# Fitting a nanobody to the helices of a DUF1640 protein

An exposed helical surface poses a chemical problem. It offers leucines, methionines and aromatic rings to cover, but charged residues lie among them, and a binder has to accommodate both. Here the target is a DUF1640 domain-containing protein from Streptosporangium, possibly just one domain of it, and the binder is a 124-residue nanobody.

Target sequence: MPDVATKSTGQRVTDLESWAFRTGSDLADIKETLGELPATVREEVMVYTSPMFEEIMNRMATKEDLSALTARVDGLETRVGSLEVKVDRLETKVDDLAARMTSMEGRMGSMENRMGSMEGKIDLILAKLG

Starting nanobody: QVQLVESGGSLVQPGGSLRLSCAASGRTSSILAMGWFRQAPGKEREFVAAIWWETGITNYADSAKGRFTLSRDNTKNTVYLQMNSLKPDDTAVYYCAALAIVERGGRSELALYWGQGTQVTVSS

All structures and binding effects here come from computer prediction, not from laboratory measurement. Numbering runs sequentially along each chain, with no antibody scheme. Every change is in the binder's CDR loops, and each candidate is built on, and compared with, the best design so far.

## L to E at position 32, T to F at 55, S to N at 108

What does one change in each CDR do?

Result: The modelled interaction gets stronger, and this becomes the best design so far. Binder E32 keeps leucine's contact with target L27 and adds a salt bridge to K31. Where threonine touched only target M46, the larger F55 ring also reaches L34 and R42. N108, like serine, only grazes the surface. Charge pairing and wider packing are both plausible causes, but the changes arrive together.

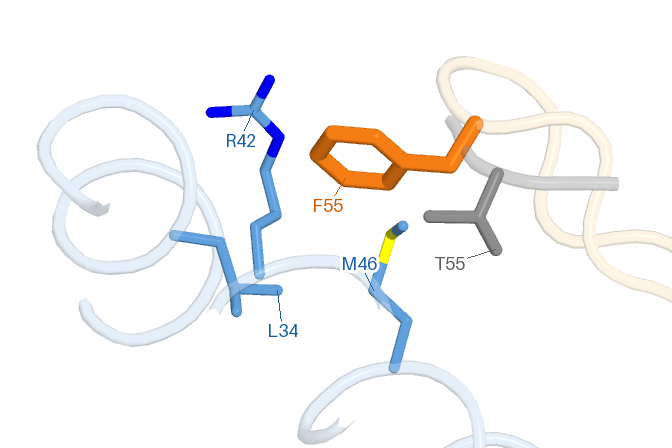
T to F at position 55 beside target L34, R42 and M46, with the old side chain gray, the new one orange and target residues blue. Here and below, any dashes link polar atoms that lie close in one sampled model; the description keeps to bonds found in a majority of the models.

## F to Y at position 55, T to L at 58

How does CDR2 take an added hydroxyl and a new leucine?

Result: The pair is predicted to be tolerated, without gain, and is not kept. Y55 still rests on target R42 and M46 but loses L34. Position 58 only brushes target S50 with either residue, so leucine has little to cover.

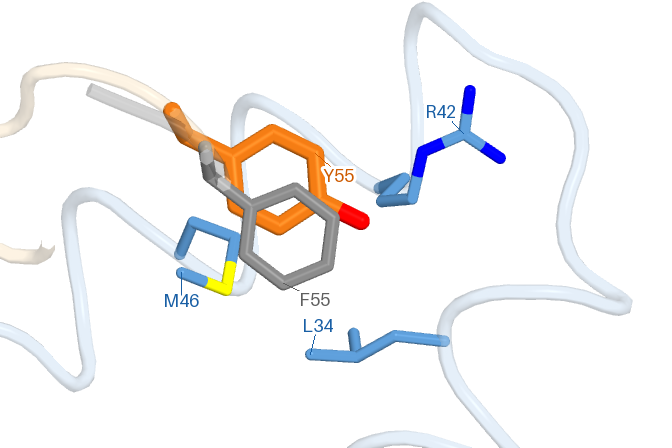
F to Y at position 55, with target L34, R42 and M46.

## E to L at position 32, W to H at 52, L to T at 110

What follows from removing a charge and shrinking two side chains?

Result: Predicted affinity falls. Binder L32 gains target F53 but gives up the K31 salt bridge. H52 keeps target M46 and F53 while losing L34 and M52. T110 adds hydrogen bonds to the target backbone at A20 and G24, yet retains only M60 of leucine's packing partners. Any of these losses could contribute.

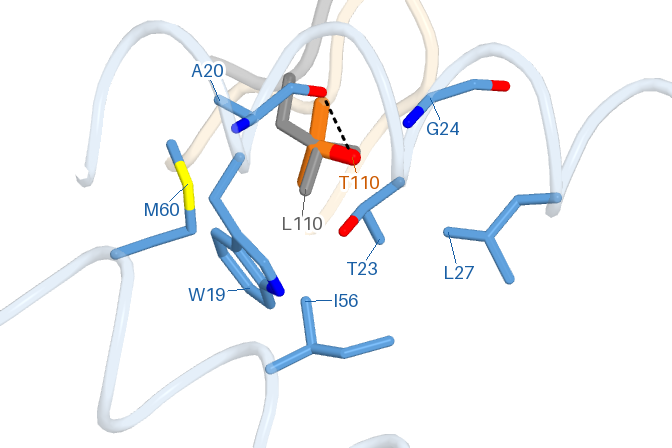
L to T at position 110, near target A20, T23, G24 and M60.

## F to Y at position 55, L to Q at 110

What happens when two nonpolar side chains acquire polar tips?

Result: This is a poorer predicted binder. Y55 now lies against target M46 alone. Q110 hydrogen-bonds to the backbone of target A20 and touches G24 and M60, but loses W19 and T23. Since Y55 appeared earlier in a neutral pair, glutamine is the likelier culprit, perhaps because an amide suits this largely nonpolar patch poorly.

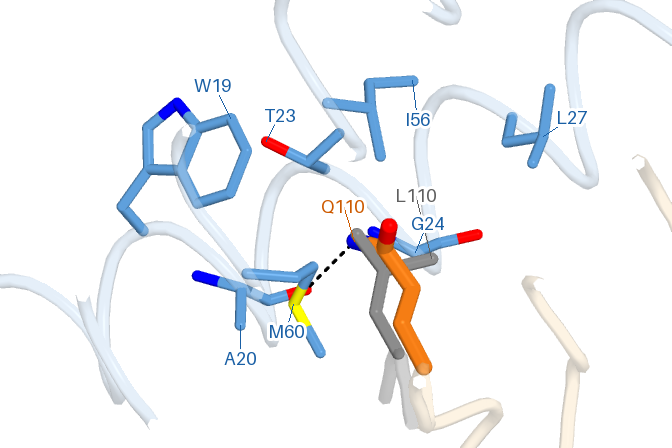
L to Q at position 110, near target A20, T23, G24 and M60.

## L to Y at position 110

How does an aromatic ring fare here?

Result: Predicted affinity falls sharply. Y110 keeps target T23, G24 and M60 and reaches L27 and I56, but leaves W19 and A20, including a backbone hydrogen bond to A20. This lone change suggests that leucine's size and shape fit better than a long, rigid ring.

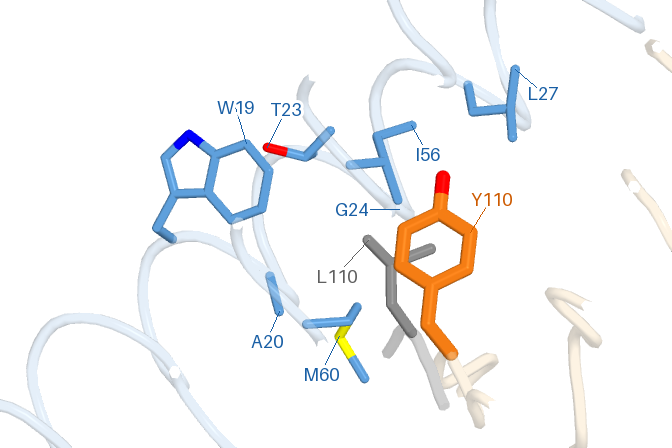
L to Y at position 110, among target A20, T23, G24, L27, I56 and M60.

## L to Y at position 99

What does the same exchange do earlier in CDR3?

Result: It is predicted to be severely damaging. Binder L99 nestles against target F53, I56 and M57, whereas the tyrosine version cannot be placed reliably. That leaves no new contacts to interpret, though a bulky, polar-tipped ring may fit this hydrophobic cluster badly.

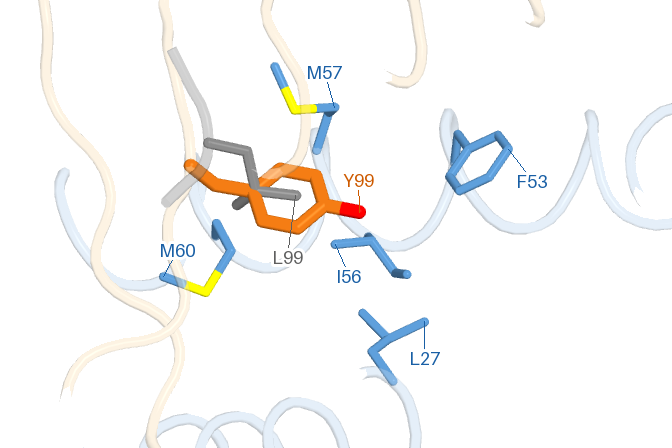
L to Y at position 99, with target F53, I56 and M57.

## A to F at position 33, A to Y at 97, R to P at 107

What comes of two new rings and a proline?

Result: The modelled interaction gets weaker. F33 extends alanine's contact with target F53 to L27 and M57, and Y97 presses on M57, which alanine scarcely reached. P107 keeps arginine's contact with target F21. Meanwhile binder L99 loses target F53 and I56, so the rings may be crowding it out of place.

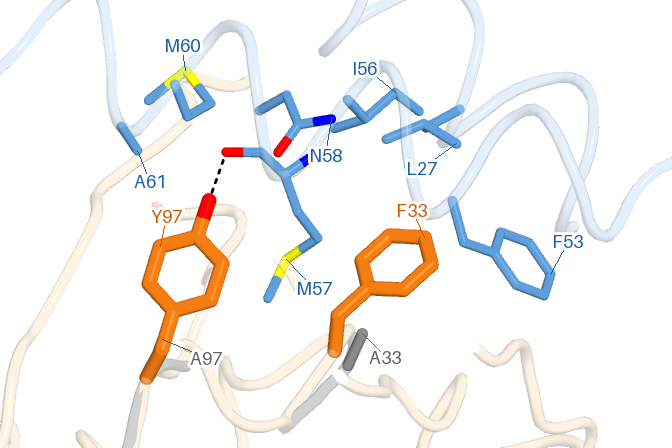
A to F at position 33 and A to Y at 97, near target L27, F53 and M57.

## L to Q at position 99, L to A at 110

What if one leucine turns polar and another turns small?

Result: The combination is computed to be highly unfavorable. Q99 merely skims target L27 and M57, abandoning leucine's hydrophobic seat. A110 retains the backbone hydrogen bond to target A20 and touches T23 and M60, but covers less surface. Lost nonpolar packing probably explains the drop, although the two changes cannot be separated.

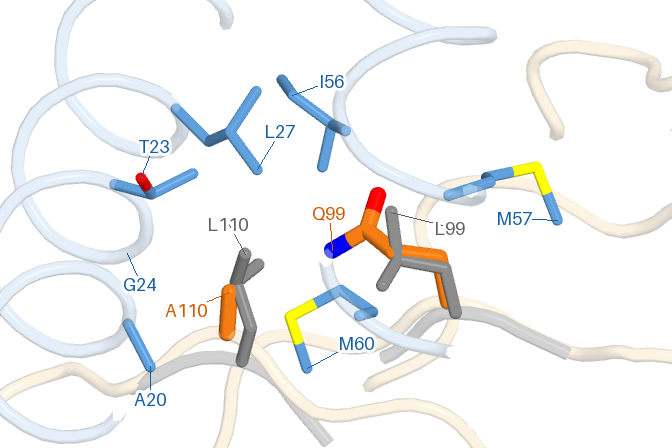
L to Q at position 99 and L to A at 110, near target T23, I56, M57 and M60.

## A to V at position 50, A to F at 97, A to P at 111

What happens when three marginal alanines are replaced?

Result: This is a much poorer predicted binder. F97 settles against target M57, V50 only grazes F53, and P111 loses alanine's faint contact with M60. Binder E32, A33 and W52 each lose a partner. Extra bulk or proline's backbone constraint may be shifting the loops.

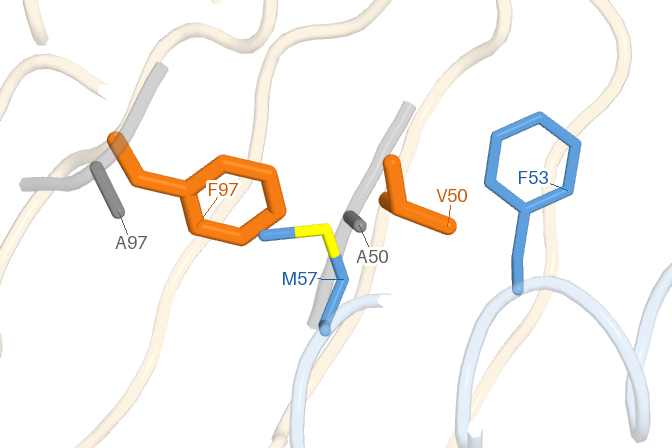
A to V at position 50 and A to F at 97, with target F53 and M57.

## W to H at position 52, R to G at 107, N to T at 108

How does histidine at 52 fare in different company?

Result: Predicted affinity holds level, and the changes are not kept. H52 again loses target L34 and M52, and G107 lets go of F21. T108 gains packing on target A28 and a backbone hydrogen bond to S25. Either the gains offset the losses, or those lost contacts matter little.

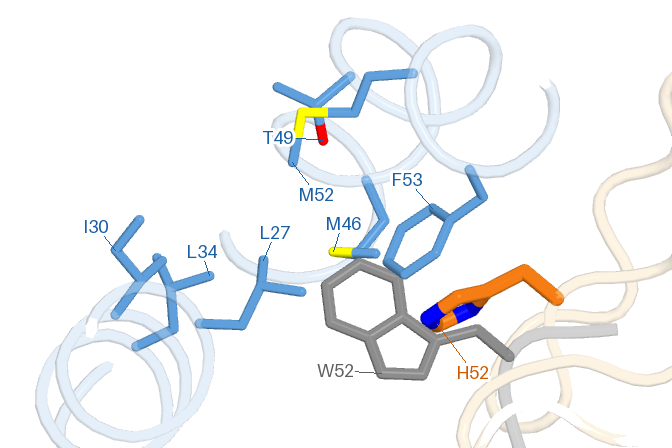
W to H at position 52, with target L34, M46, M52 and F53.

## R to Y at position 107, N to W at 108, E to F at 109

What does a run of three aromatics do?

Result: It is predicted to be tolerated, but the best design so far stands. Y107 and F109 lean on target F21, as their charged predecessors did, and W108 firms up contact with A28. This stretch seems fairly indifferent to side-chain chemistry.

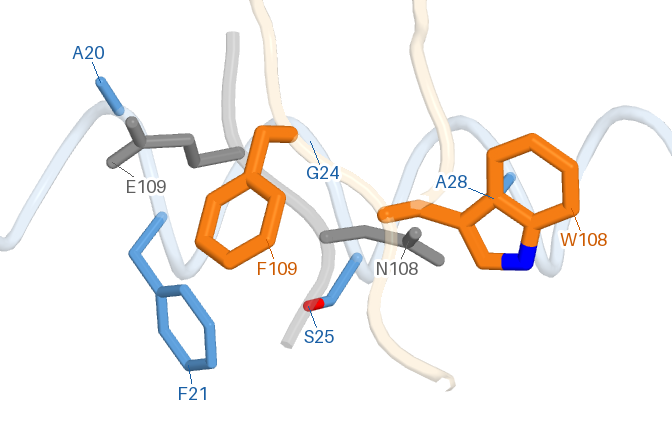
N to W at position 108 and E to F at 109, near target F21 and A28.

## I to L at position 101

Does moving a side chain's branch point matter?

Result: Predicted affinity rises, and L101 is carried forward. Isoleucine packs against target L27 and A28, while leucine meets G24 and A28. Glycine leaves the helix backbone exposed, and leucine, branching farther out, may fit that shallow spot better.

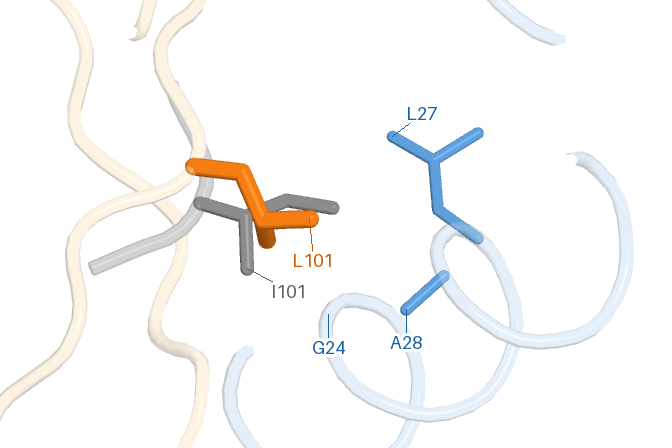
I to L at position 101, with target G24, L27 and A28.

## I to T at position 57, A to D at 97, L to P at 110

What do a hydroxyl, a charge and a proline do together?

Result: The modelled interaction gets far weaker, and no dependable binding pose emerges. Binder I57 had covered target M46, V47 and S50, and L110 had covered A20, T23, G24 and M60. Disturbing both patches while placing a charge near target M57 could explain this, but no single change is isolated.

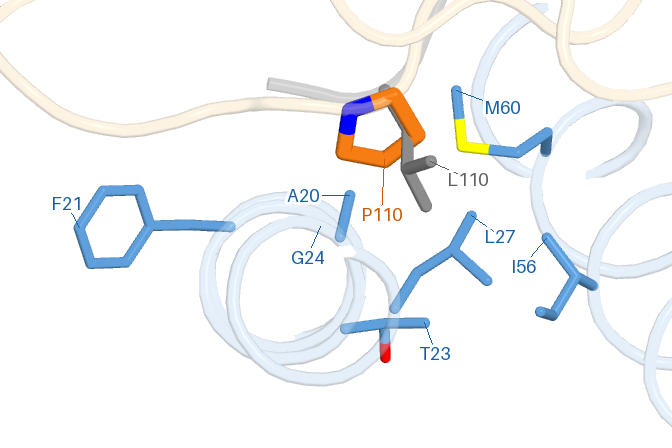
L to P at position 110, laid onto the earlier design's pose near target A20, T23, G24 and M60.

## N to S at position 108

What does restoring the original serine do?

Result: The change is computed to be neutral, so N108 stays. Both residues just brush target F21, G24, S25 and A28. This suggests that the first candidate's gain came from E32, F55 or both.

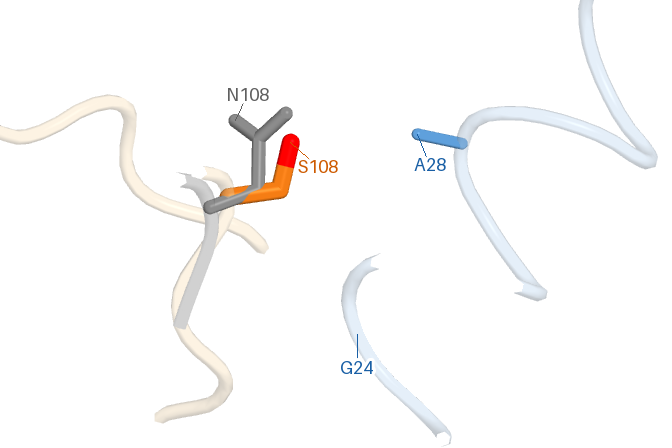
N to S at position 108, with target G24 and A28.

## T to P at position 58, A to Y at 111

How do proline and tyrosine fare at the fringe?

Result: The pair is predicted to be advantageous and is kept. P58 hardly touches target S50 and Y111 hardly touches M60, just like the residues they replace, while binder L110 loses its packing on target A20. The contacts do not explain the gain.

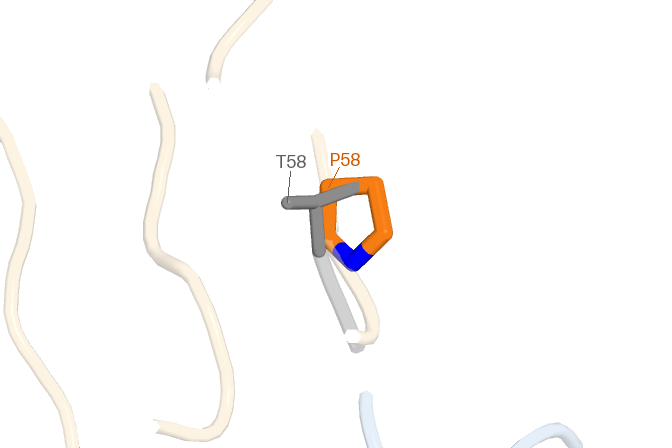
T to P at position 58, with no target residue close enough to draw.

## What this target wants

That last candidate is the best overall, carrying E32, F55, P58, L101, N108 and Y111. It is a far better predicted binder than the start, though confidence in its interface is only moderate.

Final nanobody: QVQLVESGGSLVQPGGSLRLSCAASGRTSSIEAMGWFRQAPGKEREFVAAIWWEFGIPNYADSAKGRFTLSRDNTKNTVYLQMNSLKPDDTAVYYCAALALVERGGRNELYLYWGQGTQVTVSS

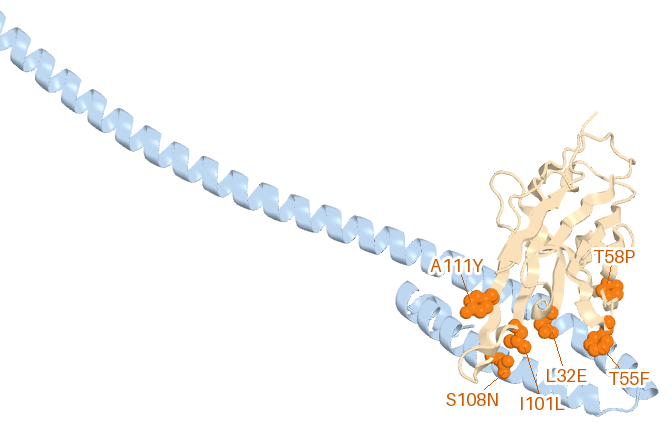
The final complex, with the target pale blue, the binder pale orange and changed side chains as orange spheres.

The predictions favor medium-sized, branched hydrophobic residues in CDR3: binder L99 against target F53, I56 and M57, L101 against G24, L27 and A28, and L110 against T23, G24 and M60. Binder F37, I57 and L112 extend this nonpolar surface. Aromatics at 52 and 55 cover target M46, though their exact identity appears more flexible.

Around that core, the model pairs binder E32 with target K31, R45 with target D65, N59 with target E54, and W114 with target E64. Only the first of these binder positions was varied, and never alone. Positions 107 to 109 accept varied chemistry.

The predictions argue most directly against tyrosine at 99 or 110. With the caveat that these changes came in groups, they also disfavor polar, small or proline replacements for those leucines, and rings or a negative charge at 97.